Biochemist: The target is a GCN5-related N-acetyltransferase from Bacteroidota: MDLLVTERLRLRHLTIQDAPFILELLNTPSWLTYIGDRGVRTLDDARNYMLHGPMSSYERHGFGLYRVALQDTDTPIGLCGLLQRETLDKPDIGFAFLPDHAGKGYGFESASAVLAHELAKPGLKAVAAIVTPTNQPSIRLIEKLGLRFQKRFRLINDSEELLLFEGPVP

The starting design is an 80-residue minibinder: QDLIEKIKSRLKDRLTDEQFEKFIAFEYEKYKQRRKLREEAEKEADENGIELDFLGYDFFAFDDDYFLEQAVNRFLAQQQ

Backbone model:
């Protein structure tokens, strides 16, 4: 049932029963502004988000975005996990939390545990993170997680440069 | 470039080349704006000693055909 347990958190695969939580999370002002609006407005939309996103990833890769909840109450508070992009040869780490649970270090706590869990598997040797050169807070977090700068790249021609971090470093 | 070719291949029967170029530009501008706003918020949080609540999710969000189809439909609805 639980995939991971940390000091304060428990993480598991999303299930269809998590649709109300997904609907809430994806419609917070912070999600809409910083991650994007994918038109998830109904419980059926939330189910489709999970079926085509995280749940598809669990089947295809053995990893994906996990439901993060408070250990003591099982209150869902966010998502954390690995995503395999078509443009990268390694999955990248990500997380997002409800505003009511912001600023409490849950991002680092969950991401640290996810990395330890996934890198213990025989099929995964490293993970990635992508960040703009000017986002110093995110760069510091990425480095704290044990990832190191590898190269600069662009998503499309004439786009701004991004930094690629990878780890663990051999 | 490799990303653009992969997306174009997935949409080969849905958009003309002209529509595809506009679609990509439209989606990239939205992505760029989201990243700018997020970086500004994270800088402010960092200045106030507040730990980050977001990492990743900074892509075109086209890893699955379902999400790509929804984006195309929204784009086409705006082209009238």

How does it sit?

Structural biologist: Its second helix lies against target Y34 and P137, and its third against target R38 and H52. The long loop between them pairs its backbone with target F95 and F97. Structures and outcomes here are computed, not measured, with each replacement's effect inferred from the modelled interface.

Biochemist: What happens with A to P at binder position 41 and Y to P at 57?

Structural biologist: A41 rests on target Y34, while Y57 grazes target I35 and R85. The variant comes out behind in the prediction. The P57 backbone hydrogen-bonds to R85, but P41 scarcely reaches Y34 and the binder shifts. Proline may distort the second helix, though either replacement could be responsible.

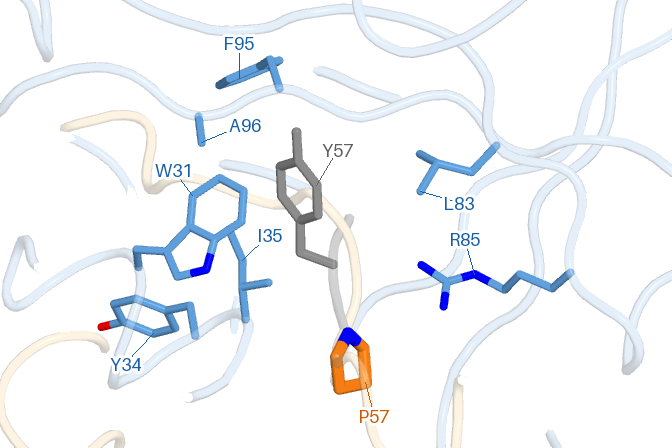
Y to P at 57 near target I35 and R85, with the old side chain gray, the new one orange and target residues blue. Throughout, dashed lines are the polar contacts of just the one model drawn; only those that persist from model to model count as bonds in the text.

Biochemist: And L to V at 3, with E to Y at 39?

Structural biologist: L3 touches target T87, and E39 hydrogen-bonds to target T132 and T134. The pair is predicted to be neutral. V3 also reaches target I156, while Y39 leans on T134 without those bonds, so gains and losses may cancel.

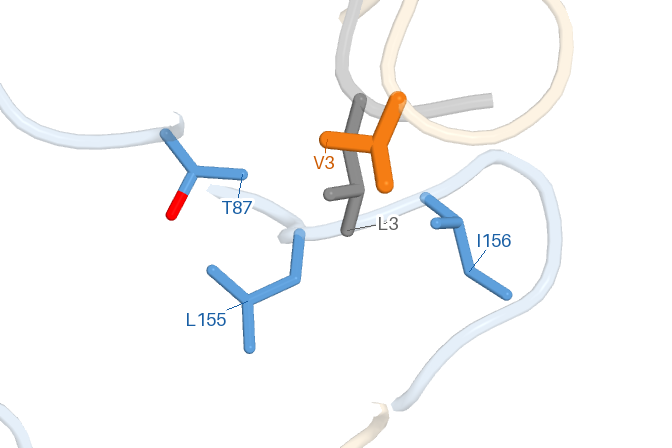
L to V at 3, with target T87, L155 and I156.

Biochemist: What about G to N at 56?

Structural biologist: This loop glycine brushes target I93 and G94. Predicted binding hardly changes. Asparagine hydrogen-bonds to target R85, perhaps offset by binder K6 losing its bond to target E86.

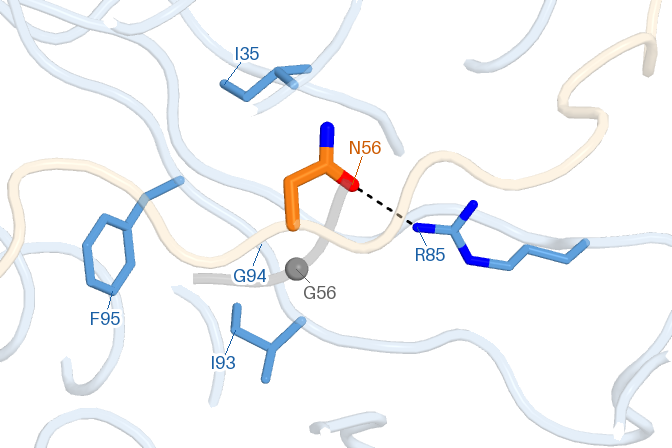
G to N at 56, with target R85, I93 and G94.

Biochemist: How about F to Y at 59 and A to D at 61?

Structural biologist: F59 has no stable partner, and A61 only skims target R38. This variant comes out ahead in the prediction and becomes the best design so far. Y59 lies against target R85 and L155 and hydrogen-bonds to R85, while D61 makes only glancing contacts. The new hydroxyl plausibly anchors the loop, but an acid near target R38 and R85 could also help.

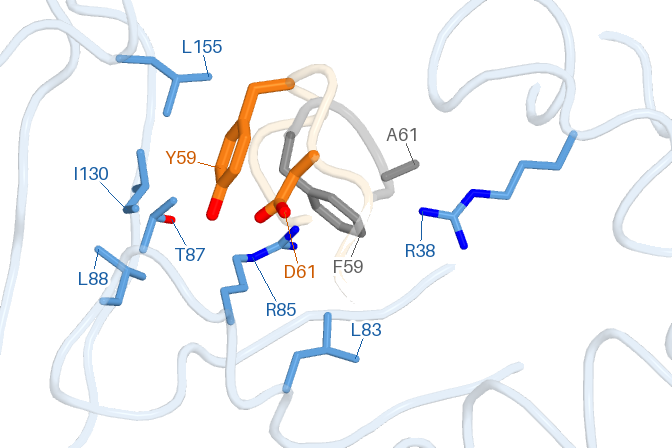
F to Y at 59 and A to D at 61, with target R38, R85 and L155.

Biochemist: On that background, L to Y at 52 and F to L at 60?

Structural biologist: L52 sits against target P137, and F60 against target I156. The prediction is essentially level. Both contacts survive, and Y52 adds target Y34, suggesting that these hydrophobic contacts tolerate different shapes.

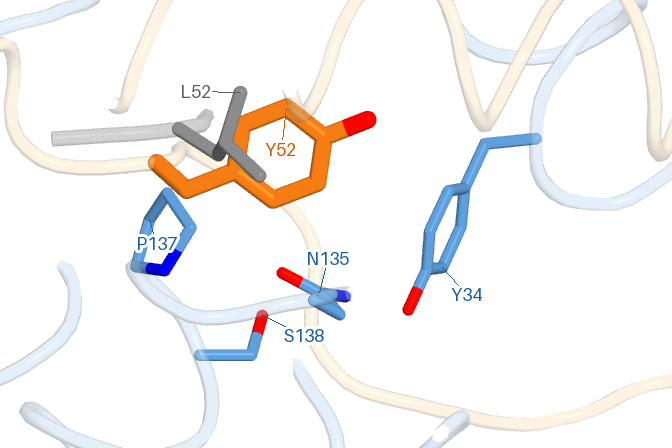
L to Y at 52, with target Y34 and P137.

Biochemist: K to N at 6, together with D to M at 58?

Structural biologist: K6 now only grazes target E86, and D58 touches target I35. These replacements are predicted to be neutral. The new residues make much the same contacts, so neither charge seems essential in this arrangement.

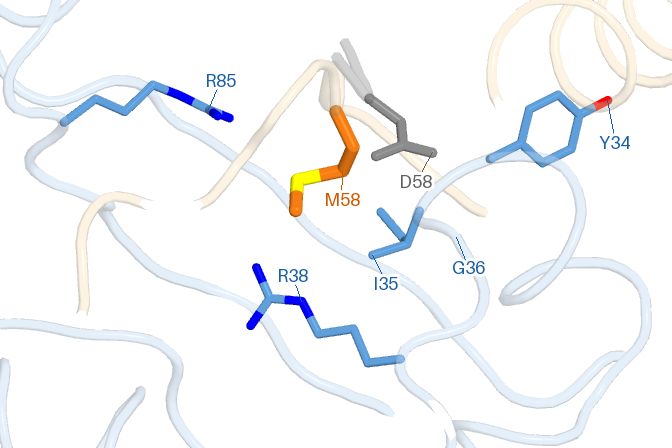
D to M at 58, with target I35 and R38.

Biochemist: What do E to Y at 51 and F to M at 67 do?

Structural biologist: E51 hydrogen-bonds to the backbone of target G105, and F67 nestles among target R38, Y49, H52 and G53. The pair is predicted to weaken binding. Y51 trades that bond for contact with target L141, and M67 loses H52 and G53. Methionine probably fills this patch less well than a ring, though the lost bond may matter too.

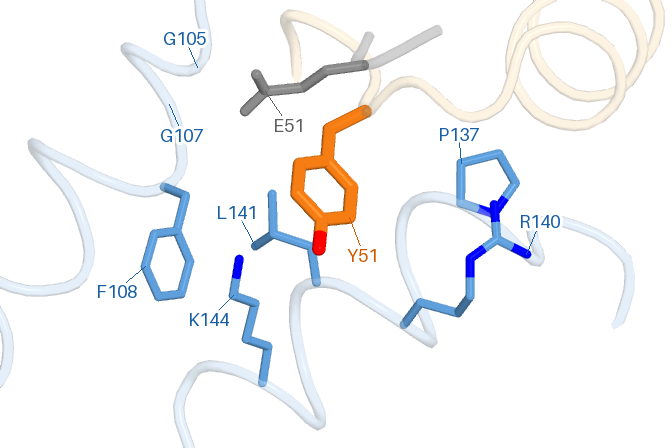
E to Y at 51, with target G105 and L141.

Biochemist: And A to K at 45 with D to I at 64?

Structural biologist: A45 lies at the edge of target P137, and D64 rests on target H52. This variant falls far behind in the prediction. K45 gains nothing, I64 leaves H52, and the binder shifts, breaking the bond from its E42 to target N135. Either a bulkier helix residue or a hydrophobic loop residue could be unsettling the fit.

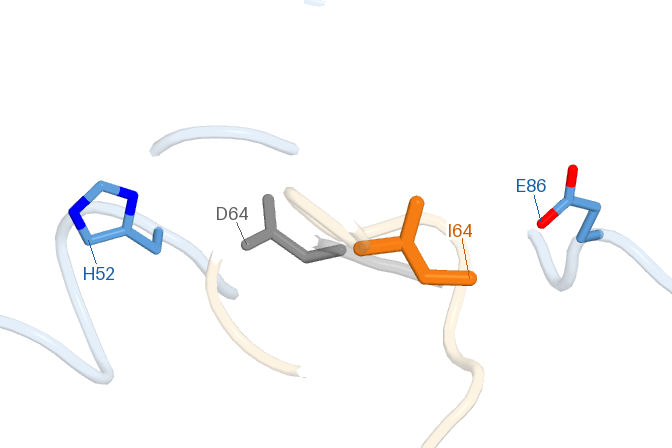
D to I at 64, with target H52 and E86.

Biochemist: How do Y to M at 28 and R to Q at 35 fare?

Structural biologist: Y28 contacts target I156 and S159, and R35 contacts target T132 and E160. They leave predicted binding about where it is. M28 retains I156 and Q35 retains E160, while a new salt bridge from binder K32 to target D158 may compensate for the losses.

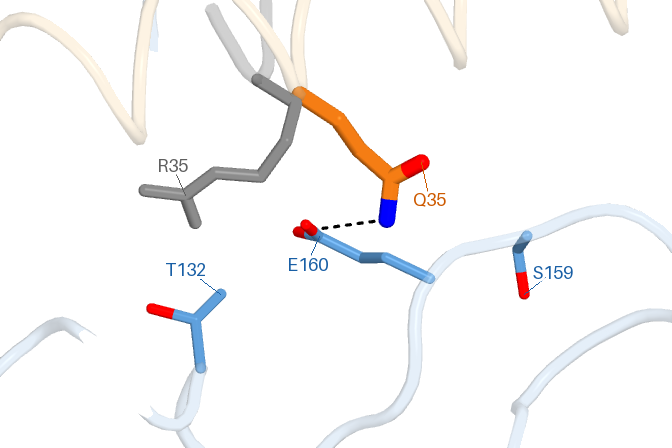
R to Q at 35, with target T132 and E160.

Biochemist: What about E to R at 42 and D to E at 61?

Structural biologist: E42 hydrogen-bonds to target N135, while D61 skims target R38, R85 and T87. The combination is predicted to be strongly deleterious. R42 bonds to the backbone of target T134 instead, and binder D46 slips off target P137. E61 gains a salt bridge to R85 and a hydrogen bond to T87. Disruption along the helix may outweigh those gains, but the two effects cannot be separated.

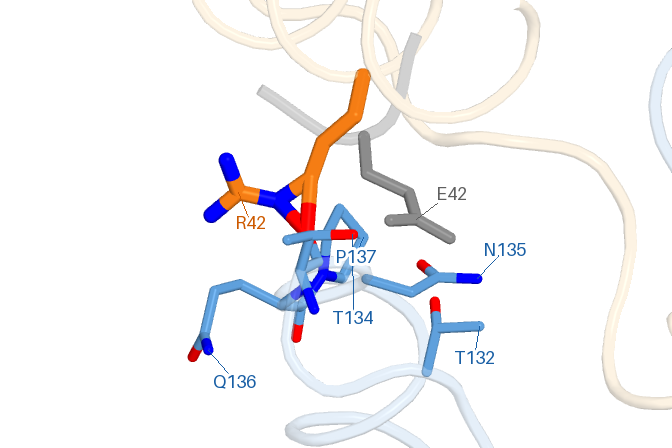
E to R at 42, with target T134, N135 and P137.

Biochemist: D to E at 46, plus D to A at 63?

Structural biologist: D46 touches target P137 and forms a salt bridge with target R140. D63 touches target R85 and bonds to the backbone of target E86, despite their like charges. The variant comes out behind in the prediction. E46 keeps both partners, whereas A63 makes only faint contact, so the lost loop bond is the likelier cause.

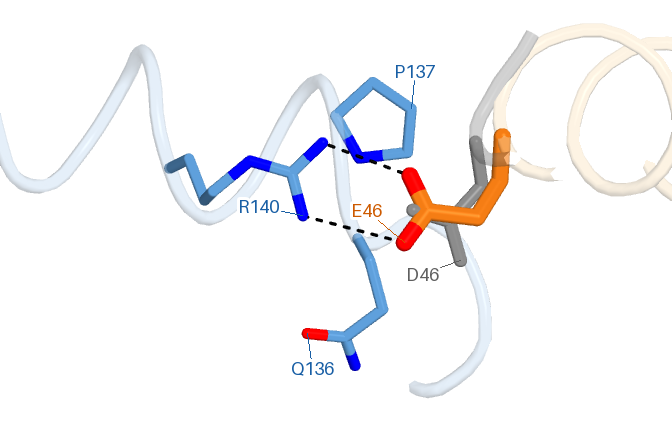
D to E at 46, with target P137 and R140.

Biochemist: What follows from R to E at 10 and F to Q at 54?

Structural biologist: R10 just reaches target E86, while F54 is tucked against target Y34, I35 and A96. Binding is predicted to weaken greatly. The binder cannot be placed reliably, so there are no new contacts to interpret. Losing the hydrophobic ring is a plausible cause, though repulsion from E86 may contribute.

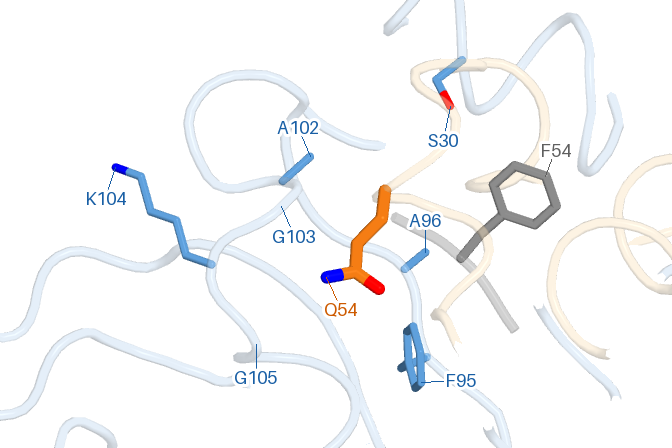
F to Q at 54, overlaid on the earlier design's pose, with target S30, F95 and A96.

Biochemist: And R to Y at 38 with E to N at 39?

Structural biologist: Binder R38 lies on target Y34 and bonds to its backbone, while E39 sits near the similarly charged target E160. The pair is predicted to be deleterious. Y38 still touches Y34 but loses the bond, and N39 hydrogen-bonds to target T132 and N135. Arginine's loss may cost more than asparagine supplies.

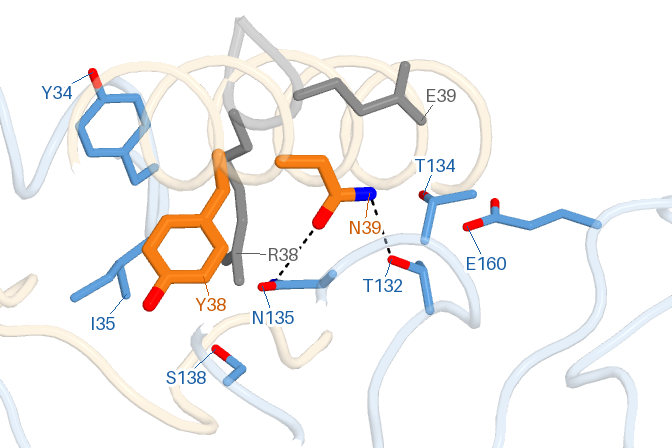
R to Y at 38 and E to N at 39, with target Y34, T132 and N135.

Biochemist: What about Y to D at 57?

Structural biologist: Y57 now contacts target I130, T132 and L162. This replacement is predicted to strengthen binding and joins the best design so far. D57 lies against target I35, and its backbone bonds to target R85. Neighbouring binder D58 gains backbone pairing with I35 and a salt bridge to target R38. The earlier proline variant also makes the R85 bond, so the benefit more likely comes from the loop settling around D58.

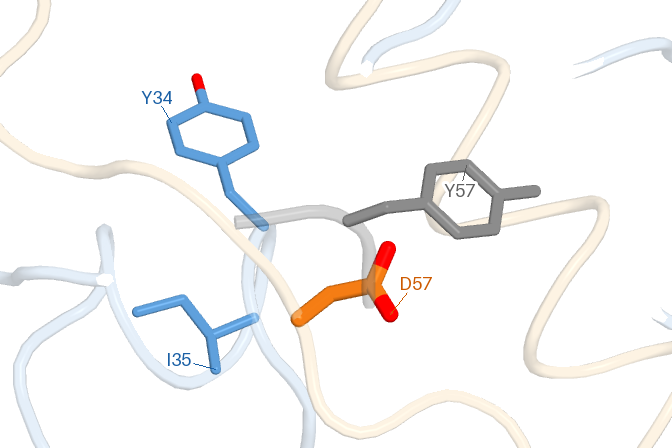
Y to D at 57, with the old binder overlaid on the new pose beside target Y34 and I35.

Biochemist: From there, D to E at 58?

Structural biologist: D58 holds target I35 and R38 as just described. The predicted effect is neutral. Glutamate preserves both interactions and adds a hydrogen bond to target Y49, while binder L55 loses target G94. Either acid apparently serves.

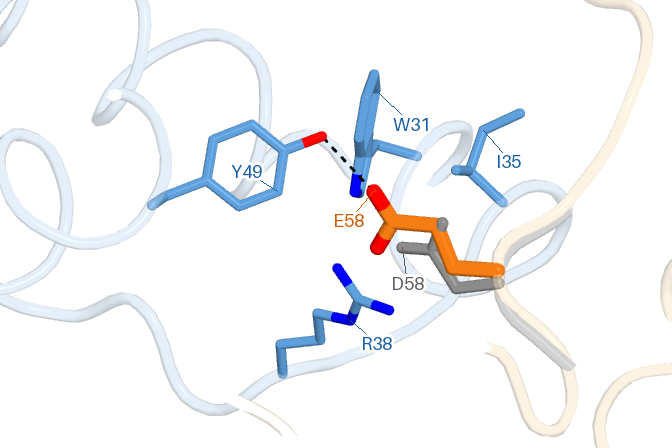
D to E at 58, with target I35, R38 and Y49.

Biochemist: And Y to M at 28 with L to V at 52?

Structural biologist: Y28 touches target I156, and L52 touches target P137. The pair is predicted to be beneficial, and both are kept. M28 merely brushes target D158, but V52 fits among target F95, P137, S138 and L141. Compact valine may seat more deeply than leucine or tyrosine. M28 also appears in a neutral variant, which points toward valine without isolating it.

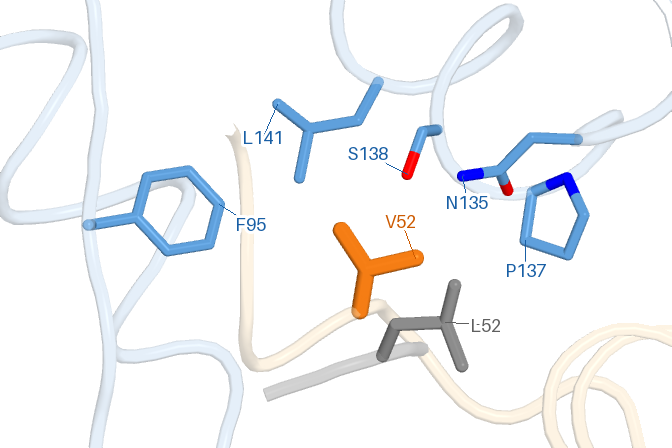
L to V at 52, with target F95, P137, S138 and L141.

Biochemist: Which design is best overall?

Structural biologist: The one carrying M28, V52, D57, Y59 and D61, which comes out far ahead of the start in the prediction and has a confidently modelled interface: QDLIEKIKSRLKDRLTDEQFEKFIAFEMEKYKQRRKLREEAEKEADENGIEVDFLGDDYFDFDDDYFLEQAVNRFLAQQQ

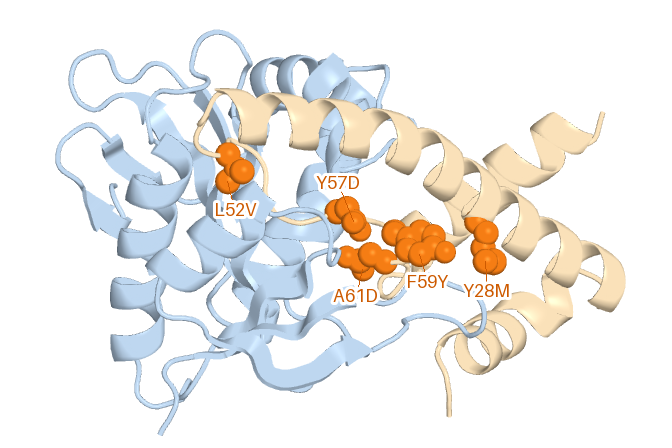
The final complex, with the target pale blue, the binder pale orange and side chains that differ from the start as orange spheres.

Biochemist: So what does this target want from a binder?

Structural biologist: The predictions favor a loop that starts with hydrophobic anchors and continues with acids. Binder V52, F54 and L55 cover the surface around target F95, A96 and L141, while the backbones of binder D53 and L55 pair with the target strand. Aspartate suits position 57, acids at 58 and 61 meet target R38, and binder Y59 rests on target L155.

Around that loop, they favor keeping the binder's R38 against target Y34, E42 against target N135, an acid at 46 beside target R140, and the F67 ring against target Y49 and H52. They tolerate variation at binder positions 3, 6 and 60.

The cautions all come from paired replacements, so each is tentative. The predictions disfavor proline in the second helix, a polar residue at 54, positive charge at 42 or 45, tyrosine at 38 or 51, methionine at 67, and nonpolar residues in place of binder D63 or D64.